Substitutions in a minibinder against an HK97 gp10 family phage protein

An arginine in a target loop, met by two acidic side chains and a stretch of binder backbone, was the most distinctive residue of the starting site. The target was an HK97 gp10 family phage protein from Alphaproteobacteria, possibly one domain of it, and the binder had 92 residues. Every structure and binding outcome here was computed rather than measured.

Target sequence: MSVLKSLKLSDAKPTAQAKTPVERGREKLVENLALQKQLAESTIAGTVFDSPKHFVMRTNGEGARVRVEIPRRVRKGWFEDGSRTTHFIMHYGGRPLEIAKGKTAIEVGSLPKLPMLIDSLIEAVRAGELDSAIATAAAERGRLLNRSAKPKAT

Starting binder: REDFNITIEMEQLSDDRYALKLYPDDGDVYYFTLRDDEEEFRYRVEKLYYNGREIEVDEEIQEIVDMAYTDFREDGDMEFFRLFVEYMERRQ

Each step was compared with the working design, the best one up to that point. Substituted residues are always the binder's, and the partners they touched are the target's.

Step 1 combined F41Y and L83D. The strand residue F41 had rested against target R75 and H91, and L83, in the second helix, against L145. The pair was predicted to boost binding and was kept. Y41 also reached target G94, D83 stayed on L145, and binder M10 gained a backbone hydrogen bond to target M57. An extra acid may suit this arginine-rich surface, though neither substitution was tested alone.

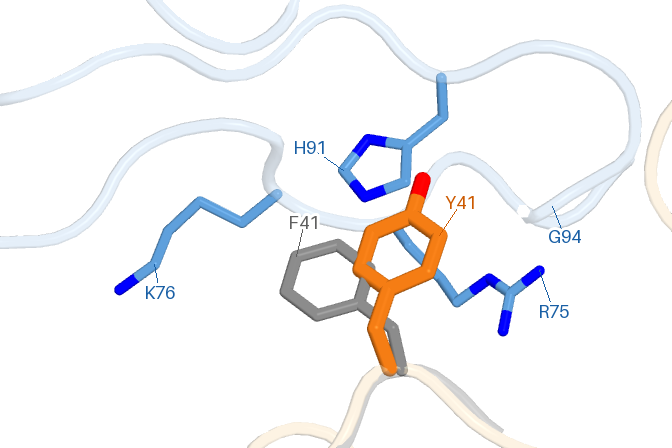
F41Y near target R75, H91 and G94, with the old side chain gray, the new one orange and target residues blue. These views use one predicted model apiece and draw its polar contacts as dashes; the text follows the consensus of the predictions, so the two can differ.

Step 2 made M10E and Q12E in the first strand. M10 had touched target I70 and bonded through its backbone to M57 and R58, while Q12 had no stable partner. Predicted binding diminished sharply. E10 formed a salt bridge with R58, which E12 only grazed. Contacts lost elsewhere, including binder F72 against target H54, may have outweighed that bridge.

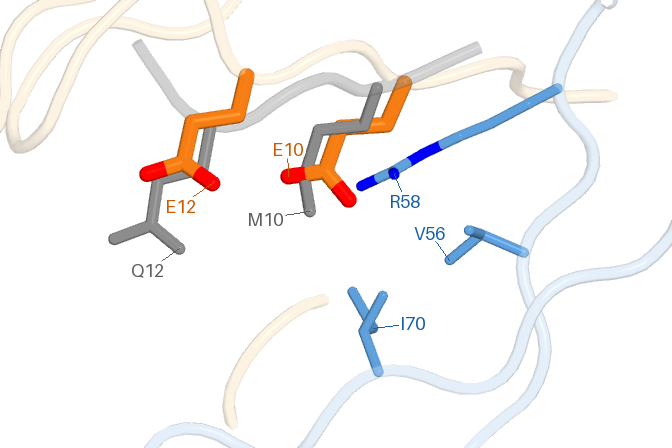
M10E and Q12E near target V56, R58 and I70.

Step 3 tried E60Q and D75L in the first helix. E60 had brushed target S148, and D75 had formed salt bridges with K28 and R72. These substitutions were predicted to diminish binding greatly, and the binder could not be placed reliably. Removing two acids may have weakened attraction to the basic site.

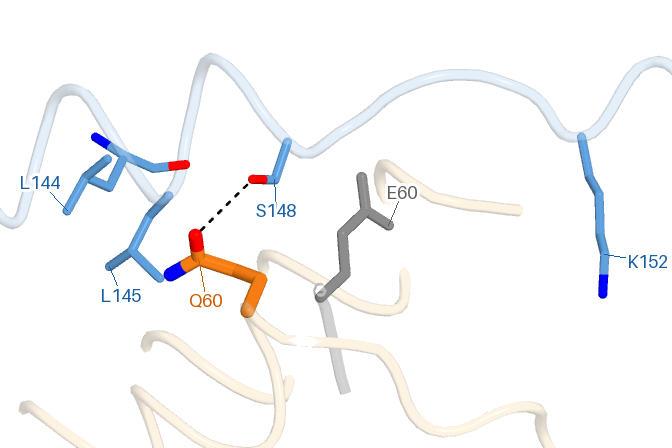
E60Q near target L144, L145 and S148.

Step 4 paired E38D with D83V. The loop residue E38 had bridged to target R73, and D83 had lain against L145. Modelled binding diminished. D38 reached both target R73 and R75, and V83 kept L145, but the binder shifted and its E9 lost contacts with target M57, R58 and R65, a plausible source of the cost.

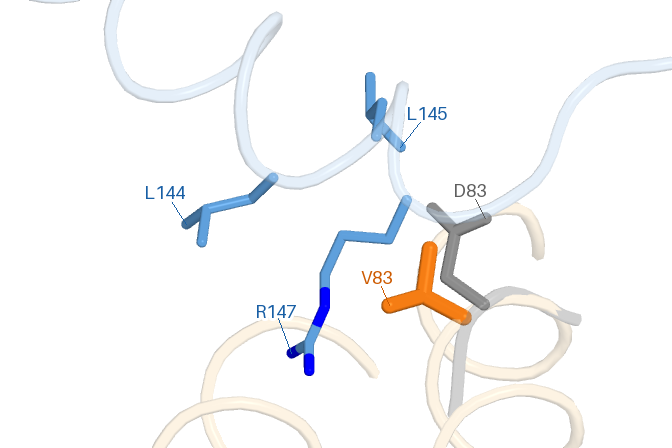
D83V near target L144, L145 and R147, with the old binder laid onto the new pose.

Step 5 brought together M10E and D75L, replacing the methionine on target I70 and the aspartate between K28 and R72. This was predicted to boost binding and became the working design. E10 kept the backbone bonds and added a salt bridge to R58, while L75 lay against K28 and E31. Leucine may suit the hydrocarbon stems of those oppositely charged side chains, and the binder's net charge was preserved. Both substitutions had fared badly with other partners, so the combination evidently mattered.

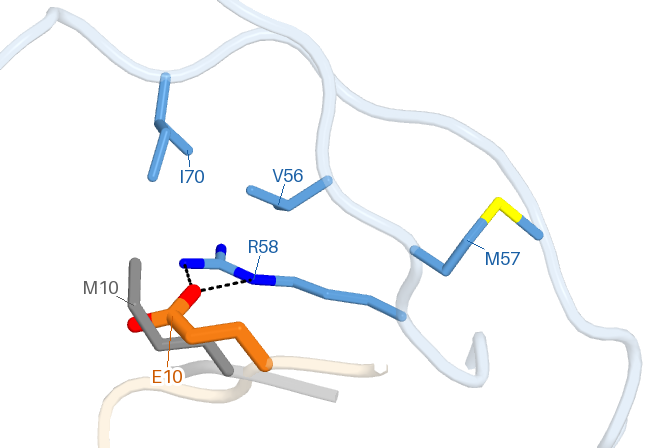
M10E near target M57, R58 and I70.

Step 6 introduced R73Q and Y87P. Binder R73 had touched target I70 and R73, sharing a backbone hydrogen bond with the latter, and Y87 had covered L145 and S148. Binding was predicted to diminish steeply. Q73 lost I70 and P87 lost S148. Proline, which lacks a backbone amide hydrogen, may also have disturbed the second helix.

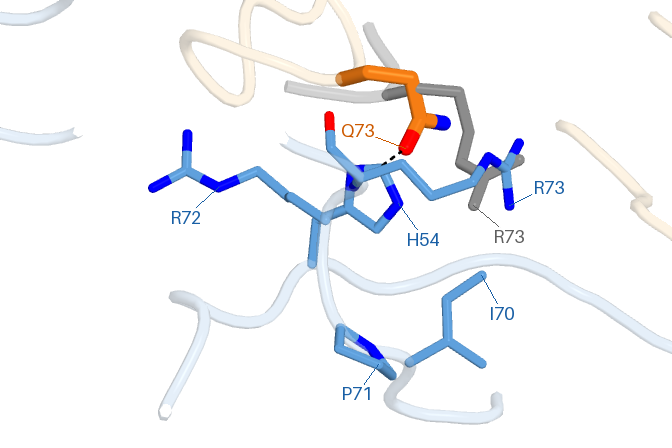
R73Q near target I70, P71 and R73.

Step 7 made D71S and E79M. Both helical acids had formed salt bridges with target K28, and E79 also with R24. The model gave greatly diminished binding. S71 had no lasting partner and M79 only skimmed K28, suggesting that this basic target helix needed negative charge opposite it.

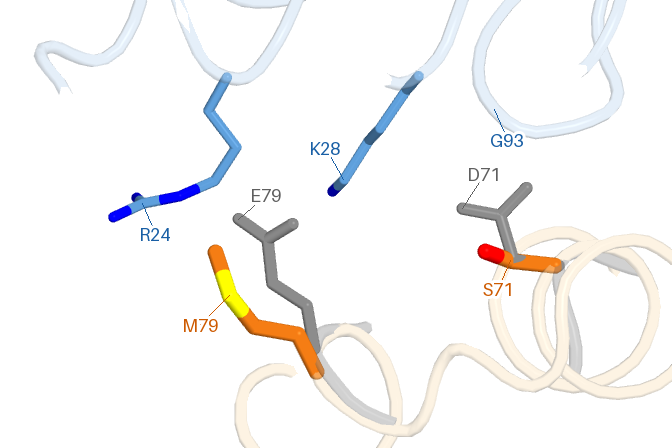
D71S and E79M near target R24, K28 and G93.

Step 8 combined E38D with M67V. E38 now only grazed target R73, whereas M67, in the first helix, nestled among Y92, G93, R95 and R141. The pair was predicted to diminish binding. D38 again bridged to two arginines, but V67 lost Y92. Valine may have been too short, although E38D, present in step 4 too, could share the blame.

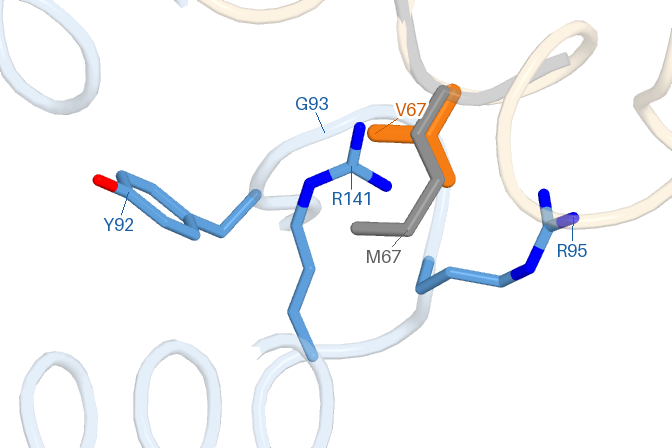
M67V near target Y92, G93, R95 and R141.

Step 9 tried E60Q and Y69I. E60 had leaned on target L144 and R147 and hydrogen-bonded to S148, while Y69, in the same helix, had no consistent contact. Predicted binding was about unchanged, and the working design stayed. Q60 bonded to N146 and the L144 backbone, perhaps an even exchange, and I69 found no partner.

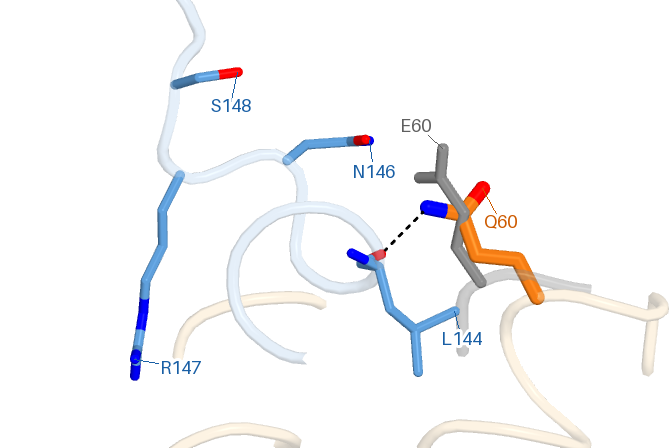
E60Q near target L144, N146, R147 and S148.

Step 10 placed I8Q and D36Q in the strands. I8 had lightly touched target M57, and D36 had bridged to R73 and R75. Binding stayed roughly level in the prediction, so neither was adopted. Q8 settled against V56 and Q36 hydrogen-bonded to target R73. A new bridge from binder E74 to target R75 may have offset the lost charge.

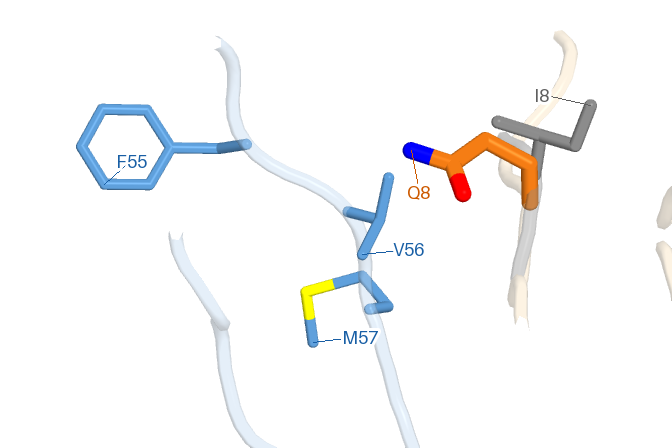
I8Q near target F55, V56 and M57.

Step 11 made E74A and G76H where the first helix meets a loop. E74 had touched target N32 and bonded through its backbone to R72, and G76 had brushed H54. Predicted binding diminished severely, with no dependable placement of the binder. Lost charge or crowding at the former glycine could be responsible, but there were no contacts to judge by.

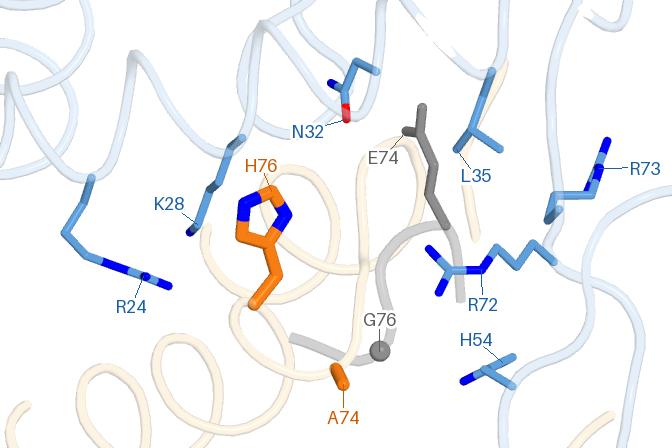
E74A and G76H laid onto the earlier pose, near target N32, H54 and R72.

Step 12 paired E74Y with E79R, changing the acid beside target N32 and R72 and the one bridging R24 and K28. Together they were predicted to diminish binding greatly. Y74 spread over target N32, L35 and V74 and bonded to Q36, but R79 put a positive charge next to R24. Repulsion and lost bridges probably outweighed the added packing.

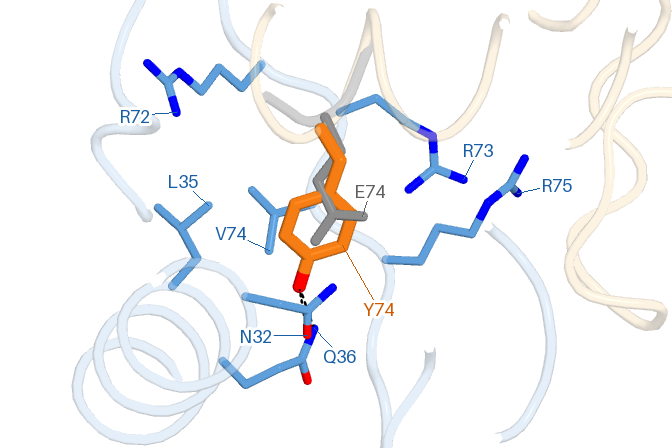
E74Y near target N32, L35, Q36 and V74.

Step 13 introduced E10R and L75R. E10 had paired with target R58, and L75 had rested on K28 and E31. Computed binding was much diminished. R10 lay on V56 and I70 without the R58 bridge, and the new R75 bridged to E31 but sat close to K28. Extra positive charge likely suited this site poorly.

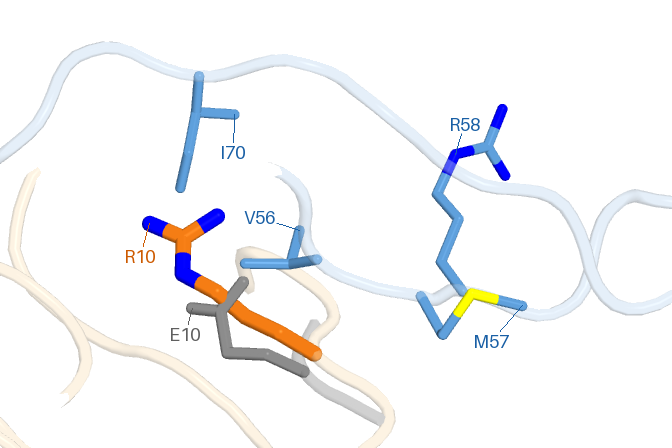
E10R near target V56, R58 and I70.

Step 14 tried F72Y and L75E. F72, in the first helix, had sat against target H54 and V56, and L75 against K28 and E31. The substitutions were predicted to diminish binding strongly. Y72 lost H54 and E75 lost E31. Both positions may prefer nonpolar side chains, though their effects could not be separated.

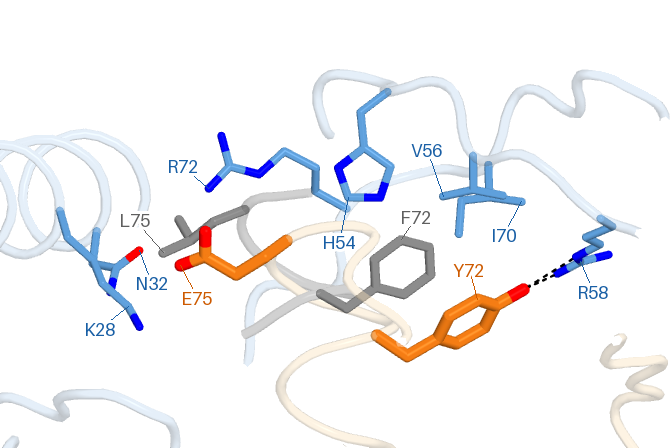
F72Y and L75E near target K28, H54 and V56.

Step 15 combined E63N and R73F in the first helix. E63 had bridged to target R95 and touched L144, while binder R73 had lain along target I70 and R73. Modelled binding diminished sharply. F73 kept those contacts and added H54, but N63 made only a hydrogen bond to R95. Weaker anchoring around target R95 and L144 is one possible reason.

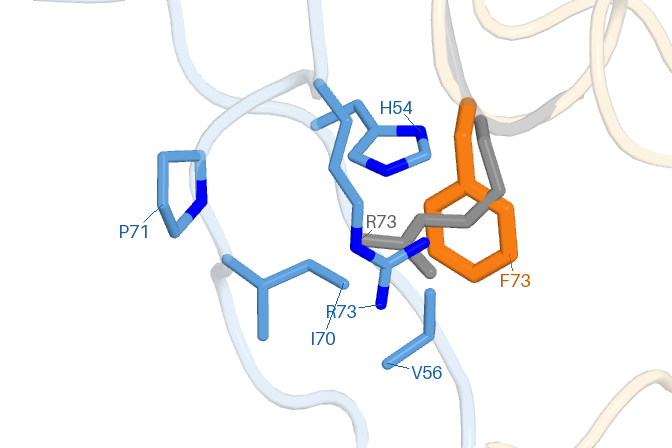
R73F near target H54, I70 and R73.

Step 16 made E10L and M67E. E10 had held target M57 and R58, and M67 had filled the space by Y92, G93, R95 and R141. Binding was predicted to diminish greatly, and no trustworthy complex emerged. Losing the R58 bridge or putting a charge into a packed position might explain it.

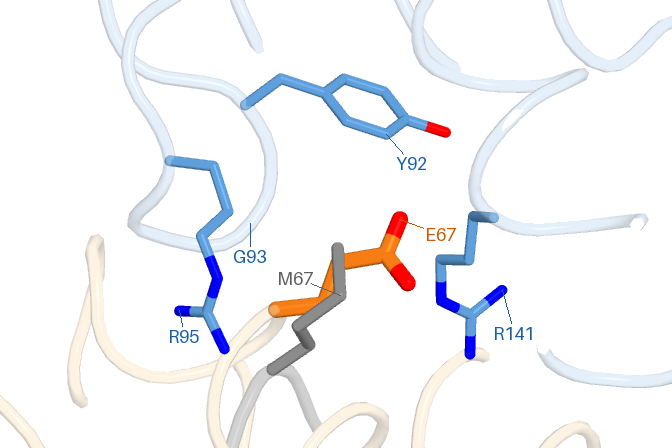
M67E laid onto the earlier pose, near target Y92, R95 and R141.

Step 17 tried G76E and E79P, at the glycine grazing target H54 and the acid paired with R24 and K28. Predicted binding was heavily diminished, and the binder's position was uncertain. Proline removed the bridging charge and may have strained the helix, while glutamate may have fitted the loop poorly.

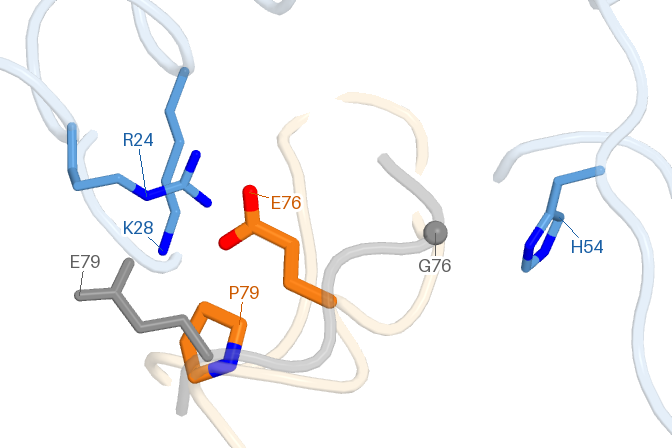
G76E and E79P laid onto the earlier pose, near target R24, K28 and H54.

The best design overall came from step 5. Its substitutions, M10E, F41Y, D75L and L83D, were together predicted to boost binding greatly over the start.

Final binder: REDFNITIEEEQLSDDRYALKLYPDDGDVYYFTLRDDEEEYRYRVEKLYYNGREIEVDEEIQEIVDMAYTDFRELGDMEFFRDFVEYMERRQ

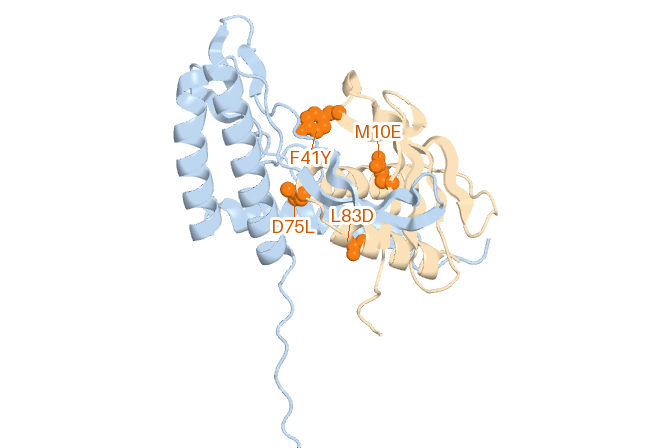
The final complex, with the target pale blue, the binder pale orange and side chains differing from the start as orange spheres.

The predictions favored a binder that met the target's basic residues with well-placed acids: E9 at R65, E10 at R58, E63 and D66 at R95, D71 and D77 at K28, E79 at R24 and K28, and D83 at R141. Among these, they favored nonpolar packing from M67 by target Y92, F72 on H54 and V56, and L75 across K28 and E31, with aromatic Y41 on R75 and Y87 on L145. Backbone hydrogen bonds from binder positions 10 and 73 tied the chains together, while positions 8, 36, 60 and 69 tolerated change in certain pairs.

The predictions disfavored variants that removed E79, added arginines facing basic patches, put proline in the second helix, or replaced M67 or G76. Extra salt bridges alone did not ensure better predicted binding, and because substitutions always came in pairs, each preference remains an inference about a residue in its context.